Mutating an antibody Fv against an archaeal methionine–tRNA ligase

The starting design was an antibody Fv that sat with its loops around Arg70 and the Gly89–Lys95 stretch of its target.

Target, methionine–tRNA ligase from a Candidatus Bathyarchaeota archaeon: MRKGKSKIQKRRSQNKNPEAWNTFPSKRGNIQNKNRIEGENVAEISFKEFQKLDMRVGKVLEAEHIPGSRNLIRMIVDFGTEKRQAVAGLLQWYKPEELVGKKYAFLLNLERRKFMGVESQCMILAAEDNEGNVVALQPEKDIAVGSKIH

Starting Fv: VH: QVQLVQSGAEVKKPGASVKVSCRASGYTITKFDTSWVRQAPGQGLEWMGWINPLSDLTDYSQKLQGRVTMTTDTSTNTVYMELRTLQSDDTAVYYCARDGYPLSSISVLVGMAVWGQGTTVTVSS VL: DVVMTQSPLSLPVTLGQPASISCRSSQSLLDIYDNISLNWFQQGPGQSPRRLIYKVSNRDSGVPDRFSGSGSGTDFTLKISRVEAEDVGVYYCMQDLQSPDTFGGGTKVEIK

A model of the two together, with the target as the first chain:
């Protein structure tokens, strides 16, 4: 199927005091709506808004195609202090077994939803290029399971 | 140019099998699912199944389970659909379609945007 | 299985007039990424199906802007703002959220 919501982007902007800028509704649009197009014209978010994201390094313990789905892979992910189920539309680019045992970046605090009886409790972060290739994001150096991403 | 070219028309007797080829050009078949859809004369479109060549996963319609097999040959960039134990109600045009679900909204990569020309299979009793 | 119900089954229209085709799914087509997996196809006489619209409202390249898709939840509509002679054919909605992919029964658009 499809991956989760697009990542929030920043455009280069030089405001003297971003925190003093309380109102930017019409000029920037709604960042939760995350529209995105050719030519990156995305509203800025505050650092405080960015900090609302609970992102951590997780290690995939199990991975399998969800029967009946076009592209969904179910994963069980270890975050050290807890395990969570993830659902991702990666089957076009990943065999489920090749995800197992590897560490990836995850977003943990999306609203939980079920698909085909499978609850999504976190989302793997991935990048897509202009040719439709998709890759999941890994720590560049080894780091402990559950490490916070800033 | 992305293109799917299917094998030619076939006439079969009940009980026989047919194997339809779908050769892709302009892309590598392991990067996309291939779906098969058939259309009986005067009828609508009926999904038959898909194959994911990367994982060798398949999913077939319940109606056809046990009679259909989808395979690939990466050396010729070709997908095959074989339907066994043919009956007269298997008379149809059989289509292959490239299928995919990338994150982006690039239209050519999303869903069944690219179709083969169709292969007519006639099962005469 | 997700059942796709189209109406009308036959739609005679006068050239230059609008046409509207309804499609209803038996359940939500919303995926985990907040996309709605609803597509529209056109099939001219003797031709392969051609996709017109994906994700409810996105036109494929080369599809005239007189075609538009809309809808939410389980109710979807394909509109042709001004029917032209080349629009004759059968139109199908299709969901590809979950297996099996399912098509509506088709709507035959014809002039007159």
């Amino acid at each position: 199927m499809r991956k989760g919501k697009s990542k929030i982007q920043k455009r280069r902007s030089q405001n003297k005091n971003p925190e003093a800028w309380n109102t930017f509704p019409s000029k920037r649009g709604n960042i939760q709506n995350k529209n995105r197009i050719e030519g990156e014209n995305v509203a800025e978010i505050s650092f405080k808004e960015f900090q609302k994201l609970d992102m951590r390094v997780g290690k995939v313990l199990e991975a399998e195609h969800i029967p009946g789905s076009r592209n969904l892979i179910r994963m069980i992910v270890d975050f050290g202090t807890e395990k969570r189920q993830a659902v991702a539309g990666l089957l076009q680019w990943y065999k489920p077994e090749e995800l197992v045992g590897k560490k990836y970046a995850f977003l943990l605090n999306l609203e939980r939803r079920k698909f085909m009886g499978v609850e999504s409790q976190c989302m793997i972060l991935a990048a897509e290029d202009n040719e439709g290739n998709v890759v999941a994001l890994q720590p560049e150096k080894d780091i402990a399971v559950g490490s916070k991403i800033h | 140019q992305v293109q799917l070219v299917q094998s030619g028309a076939e006439v079969k007797k009940p009980g026989a099998s047919v194997k339809v080829s779908c050769r892709a050009s302009g892309y590598t078949i392991t990067k996309f699912d291939t779906s098969w859809v058939r259309q009986a004369p005067g009828q609508g479109l009926e999904w038959m199944g898909w194959i994911n060549p990367l994982s060798d996963l398949t999913d077939y319609s319940q109606k056809l389970q046990g009679r259909v097999t989808m395979t690939t040959d990466t050396s010729t960039n070709t997908v095959y659909m074989e339907l066994r134990t043919l009956q007269s109600d298997d008379t149809a045009v059989y289509y292959c379609a490239r299928d995919g679900y990338p994150l982006s909204s690039i239209s050519v990569l999303v869903g069944m945007a690219v179709w083969g020309q169709g292969t007519t299979v006639t099962v005469s009793s | 299985d997700v059942v796709m119900t189209q109406s009308p089954l036959s739609l005679p229209v006068t050239l230059g007039q609008p046409a509207s085709i309804s499609c209803r799914s038996s359940q939500s087509l919303l995926d985990i990424y907040d996309n709605i997996s609803l597509n529209w196809f056109q099939q001219g006489p003797g031709q392969s199906p051609r996709r017109l619209i994906y994700k409810v409202s996105n036109r494929d390249s080369g599809v005239p802007d007189r075609f538009s898709g809309s809808g939410s939840g389980t109710d979807f509509t394909l509109k042709i703002s001004r029917v032209e002679a080349e629009d004759v054919g059968v139109y199908y909605c299709m969901q590809d959220l979950q297996s099996p992919d399912t098509f509506g029964g088709g709507t035959k658009v014809e002039i007159k």

All structures and effects on binding here were computed judgments of a modelled interface, not measurements. Numbering runs sequentially along each chain; antibody residues are marked heavy or light, and unmarked residues belong to the target.

Heavy Asp33, heavy Asp99 and light Asp101 formed salt bridges with Arg70, while heavy Trp50 packed against it. Heavy CDR2 lay along Leu91–Lys95, heavy CDR3 reached Glu128, and light Asp34 paired with Arg113. Each step was compared with the parent, the best design up to that point.

Step one combined heavy L57F with light I32Q and ranked far lower. Heavy Leu57 had rested on His65 and Leu91, and light Ile32 on Leu72 and Phe115. The mutant could not be placed reliably, so extra bulk at one site and polarity at the other were only suspects.

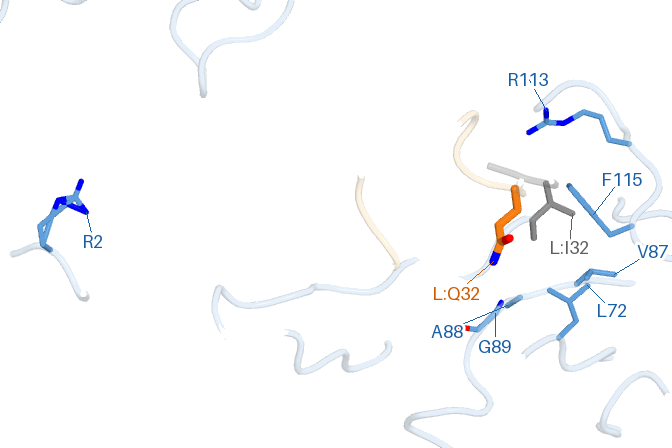
Light I32Q near Leu72 and Phe115, with the old side chain gray, the new one orange and target residues blue. Here and below, any dashes link polar atoms that lie close in one sampled model; some don't hold up in repeat predictions, and the text doesn't count them.

Heavy K31E with light Y33D came out behind in the prediction. Heavy Glu31 lost the lysine's hydrogen bonds to Gln92 and Asn133 and lay against Arg11 instead. Light Asp33 kept neither the tyrosine's packing nor its hydrogen bond at Gly89, and the pose shifted.

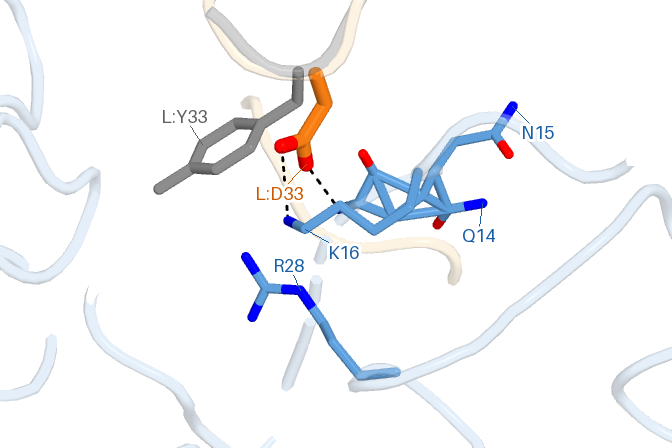
Light Y33D with Gln14, Lys16 and Arg28, the old binder overlaid on the new pose.

Heavy L54K and heavy S104G ranked higher and were carried forward. The leucine had covered Trp93, Tyr94 and Lys95; the lysine touched only Trp93. The glycine preserved the serine's backbone hydrogen bond to Glu128. These contacts did not explain the gain, but the Fv took a different pose, perhaps allowed by glycine's flexibility.

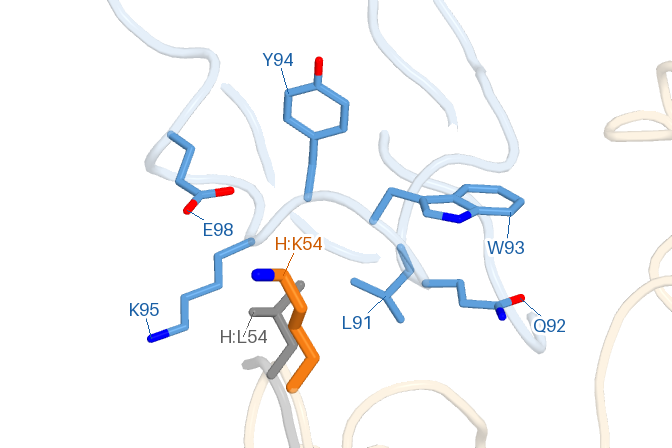
Heavy L54K beside Trp93, Tyr94, Lys95 and Glu98.

For heavy S55A with heavy V110A the predicted effect was positive, and this design became the parent. Heavy Ser55 had only grazed Leu91 and Lys95, whereas the nonpolar alanine settled on Leu91. Heavy position 110 had no consistent contact before or after. As the pose shifted, heavy Asn52 also packed on Leu91, and salt bridges joined heavy Lys54 to Glu98 and heavy Asp56 to Lys95. A closer fit of heavy CDR2 was the likely benefit.

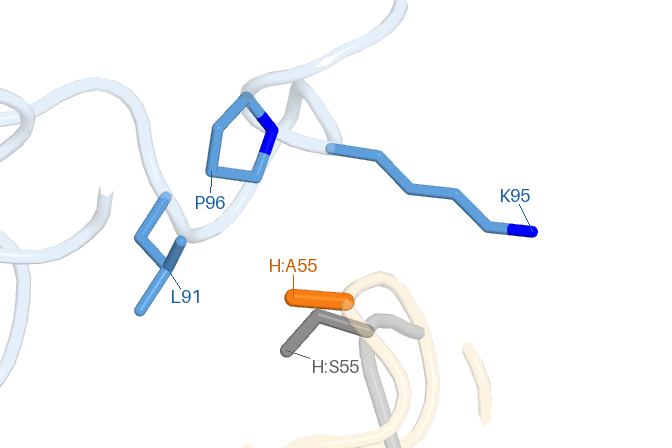
Heavy S55A next to Leu91, Lys95 and Pro96.

Light N35Q and light L97Y were predicted to be very damaging. Light position 35 stayed clear of the target, while the tyrosine traded glancing contacts at Gly68 and Ser69 for equally faint ones at Arg70, Phe115 and Met116. The Fv moved, separating heavy Trp50 from His65, heavy Asn52 from its packing on Leu91, and heavy Tyr101 from Trp93.

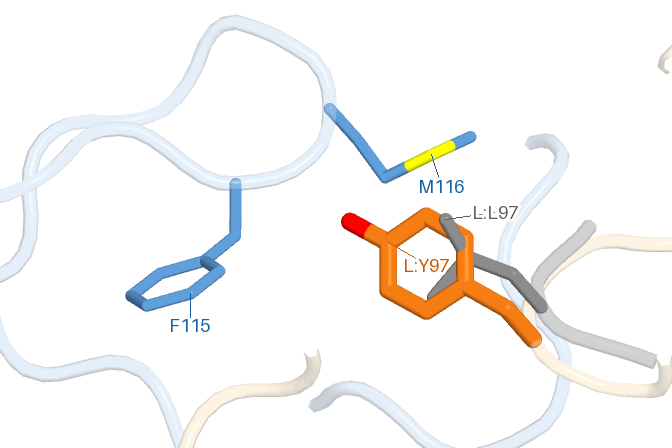
Light L97Y near Phe115 and Met116, the old binder overlaid on the new pose.

Heavy Y101N with heavy I106F ranked far lower. In the parent, heavy Tyr101 lay on Trp93 and Gly132 and hydrogen-bonded to the Gly132 backbone, while heavy Ile106 packed on Trp93 and Val134. The asparagine turned to Asn71 and Gln92, and the phenylalanine found no lasting partner. Leaving that hydrophobic patch was probably costly.

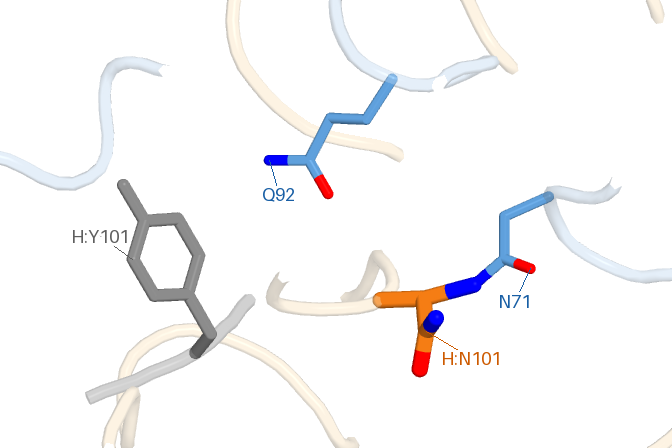
Heavy Y101N with Asn71 and Gln92, the old binder overlaid on the new pose.

The next step, heavy L57E and heavy D99E, was expected to hurt badly. Heavy Glu99 retained the Arg70 salt bridge. Heavy Glu57 hydrogen-bonded to His65 but gave up Leu91, on which heavy Asn52 also stopped packing. A carboxylate seemed a poor neighbour for that leucine, though the longer acid at Arg70 may have contributed.

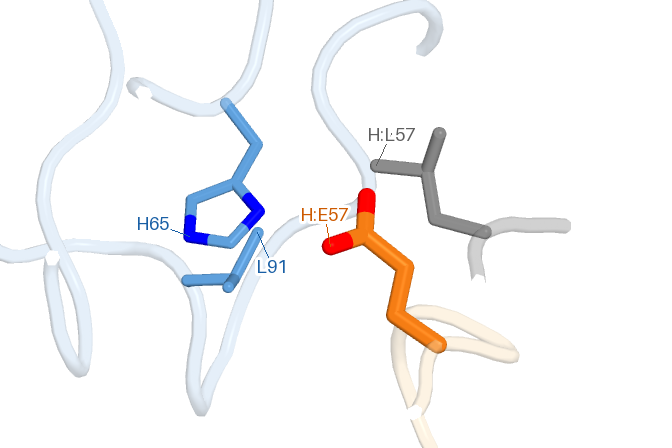
Heavy L57E beside His65 and Leu91.

Heavy Y101P with heavy G104S fell far behind in the prediction. The proline touched Asn71 in place of Trp93 and Gly132. The restored serine still hydrogen-bonded to Glu128, but heavy Ile106 slipped off Trp93. Both mutations restrict the backbone, which may have reshaped the loop.

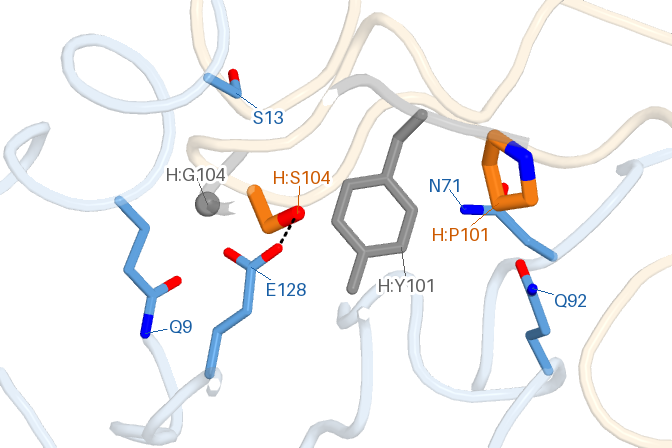
Heavy Y101P and G104S with Asn71, Gln92 and Glu128, the old binder overlaid on the new pose.

With heavy S35T and heavy N52Y, the predicted effect was strongly negative. The threonine, like the serine, only brushed Arg70. The tyrosine packed on Arg70 and Leu91 but exchanged the asparagine's hydrogen bond to the Leu91 backbone for one to the Arg70 backbone. Its bulk may have displaced the Fv, since heavy Tyr101 left Trp93 and heavy Ile106 left Val134.

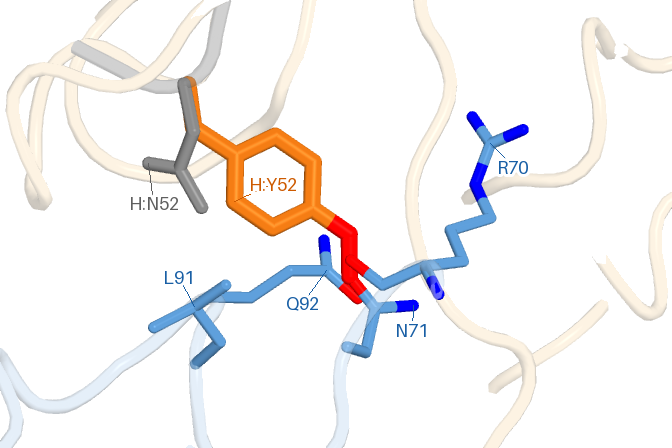
Heavy N52Y among Arg70, Asn71, Leu91 and Gln92.

Heavy K54M with light D31Y ranked lower. The lysine had by now spanned Gln92–Tyr94 and paired with Glu98; the uncharged methionine kept only Trp93. Light Tyr31 reached Leu72, where the aspartate had no stable contact, but this apparently did not make up for the lost salt bridge and heavy Asn52's release of Leu91.

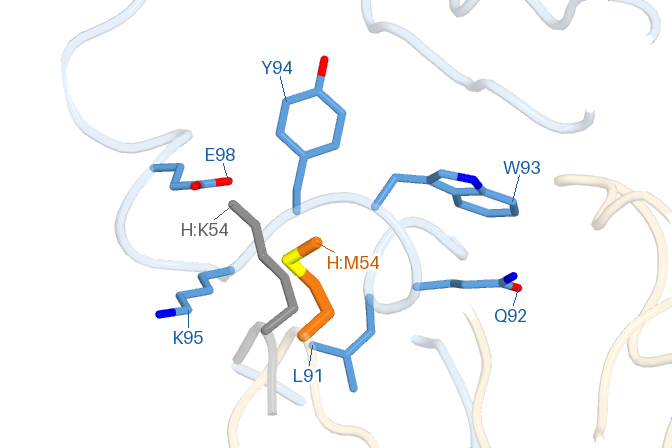
Heavy K54M beside Gln92, Trp93, Tyr94 and Glu98.

Heavy G104R and light L97R were predicted to do severe damage. Despite its complementary charge, heavy Arg104 formed no bridge to Glu128 and lost the glycine's backbone hydrogen bond. Light Arg97 merely skimmed Phe115, and heavy Asn52 and Leu57 both stopped packing on Leu91.

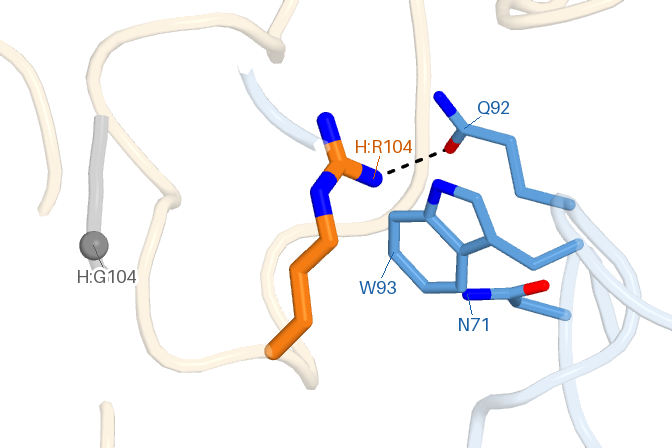
Heavy G104R with Asn71, Gln92 and Trp93, the old binder overlaid on the new pose.

Heavy K54Y with heavy I106V ranked much lower. The tyrosine lay along Trp93–Lys95 and hydrogen-bonded to the Trp93 backbone and Glu98, but could not form a salt bridge. The shorter valine touched Gly132 instead of Trp93 and Val134, and the isoleucine's backbone bond to Glu128 was gone.

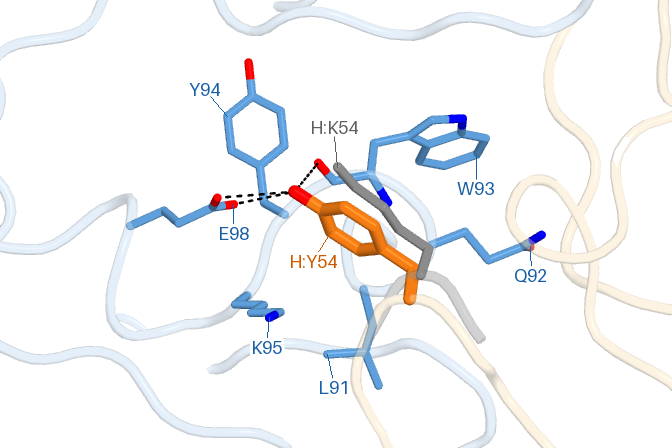
Heavy K54Y with Trp93, Tyr94, Lys95 and Glu98, the old binder overlaid on the new pose.

Heavy Y101I and heavy S105P came out behind in the prediction. In a different pose, the isoleucine sat on Arg70 and Asn71 rather than Trp93 and Gly132. Proline, which has no backbone NH to donate, lost the serine's hydrogen bond to Glu128.

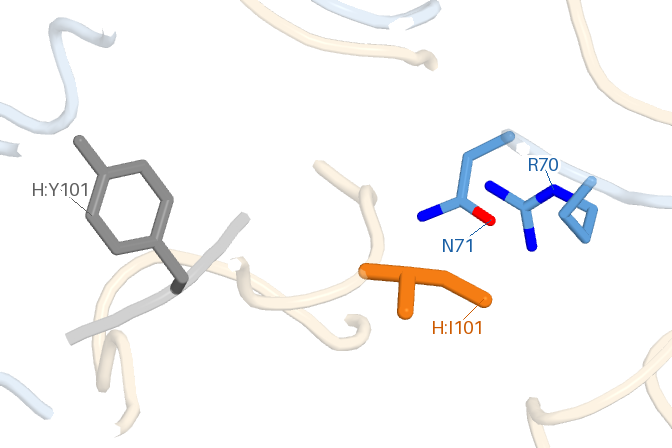
Heavy Y101I near Arg70 and Asn71, the old binder overlaid on the new pose.

Heavy L103F with heavy I106L was expected to hurt. The phenylalanine took up Trp93, Glu128 and Val134, whereas heavy Leu103 had lain on Asn130 and Glu131. Heavy Leu106 kept Trp93 but lost Val134 and the backbone bond to Glu128. The pose differed, suggesting that shape mattered here as well as hydrophobicity.

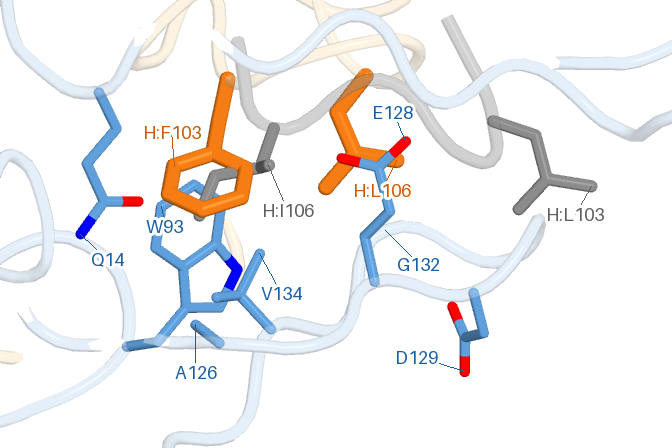
Heavy L103F and I106L with Trp93, Glu128 and Val134, the old binder overlaid on the new pose.

The predicted effect of heavy K31R with heavy S105E was sharply negative. The arginine hydrogen-bonded to Gln92 and Glu131, where the lysine had only grazed Gln92 and Asn133. Heavy Glu105 lost the serine's backbone bond to Glu128, plausibly because the two acids repelled each other.

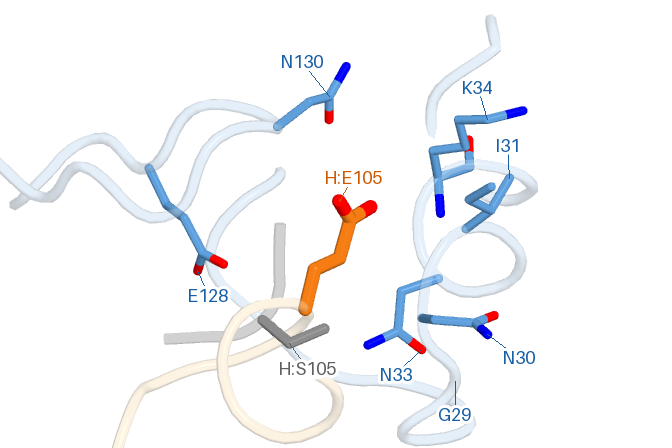
Heavy S105E near Lys34, Glu128 and Asn130, the old binder overlaid on the new pose.

Heavy G104T with light Y33S ranked far lower. The threonine still hydrogen-bonded to Glu128, but heavy Tyr101 and Ile106 both came off Trp93, as though the loop had rearranged. The small light Ser33 lost the tyrosine's bond to the Gly89 backbone and touched Met1 instead.

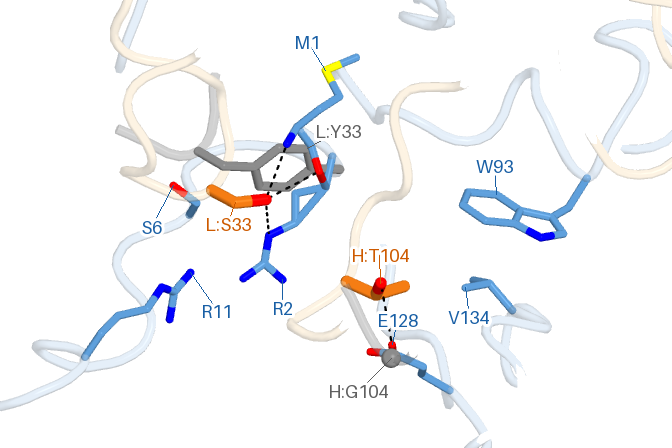
Light Y33S and heavy G104T with Met1, Trp93, Glu128 and Val134.

Heavy Y101N, this time with heavy S105T, was predicted to be damaging. The asparagine made just a backbone hydrogen bond to Gln92, leaving Trp93 and Gly132, and the threonine lost the serine's hold on Glu128. The setback was smaller than when heavy Y101N accompanied heavy I106F, hinting that the second mutation mattered too.

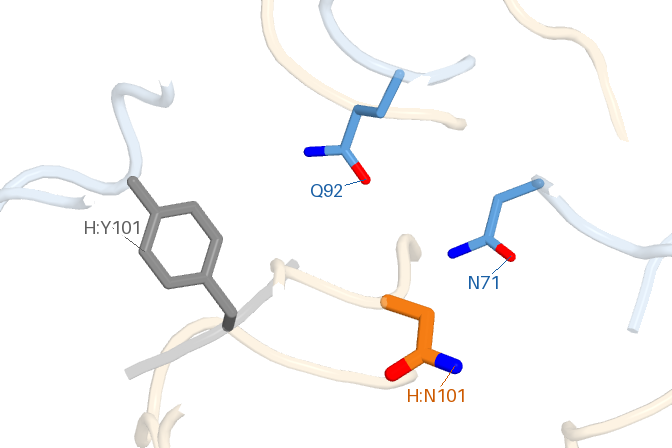
Heavy Y101N with Asn71 and Gln92, the old binder overlaid on the new pose.

The best design overall came from step four and carried heavy L54K, S55A, S104G and V110A. It ranked far higher than the start, with moderate confidence in its predicted interface.

Final Fv: VH: QVQLVQSGAEVKKPGASVKVSCRASGYTITKFDTSWVRQAPGQGLEWMGWINPKADLTDYSQKLQGRVTMTTDTSTNTVYMELRTLQSDDTAVYYCARDGYPLGSISVLAGMAVWGQGTTVTVSS VL: DVVMTQSPLSLPVTLGQPASISCRSSQSLLDIYDNISLNWFQQGPGQSPRRLIYKVSNRDSGVPDRFSGSGSGTDFTLKISRVEAEDVGVYYCMQDLQSPDTFGGGTKVEIK

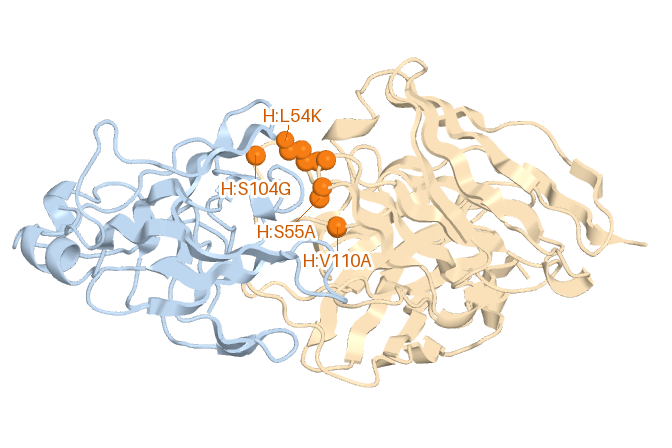
The final complex, with the target pale blue, the binder pale orange and side chains that differ from the start as orange spheres.

Because mutations came in pairs, no single one was proven responsible. The predictions favored a heavy CDR2 fitted closely to His65 and Leu91–Glu98: tryptophan at 50, asparagine at 52 for the Leu91 backbone, nonpolar alanine and leucine at 55 and 57, and lysine at 54 and aspartate at 56 opposite Glu98 and Lys95. In heavy CDR3 they favored tyrosine at 101 and isoleucine at 106 on Trp93, with glycine at 104 and serine at 105 offering backbone to Glu128. Acids at heavy 99 and light 101 met Arg70, light Asp34 met Arg113, light Ile32 covered Leu72, and light Tyr33 bonded to Gly89.

The predictions disfavored designs with a charge against Leu91, a side chain at heavy 104, an acid beside Glu128, or a replacement for heavy Tyr101. New contacts were no guarantee: the salt bridge from heavy Asp33 to Arg70 returned repeatedly in lower-ranked designs that had loosened their packing on Leu91.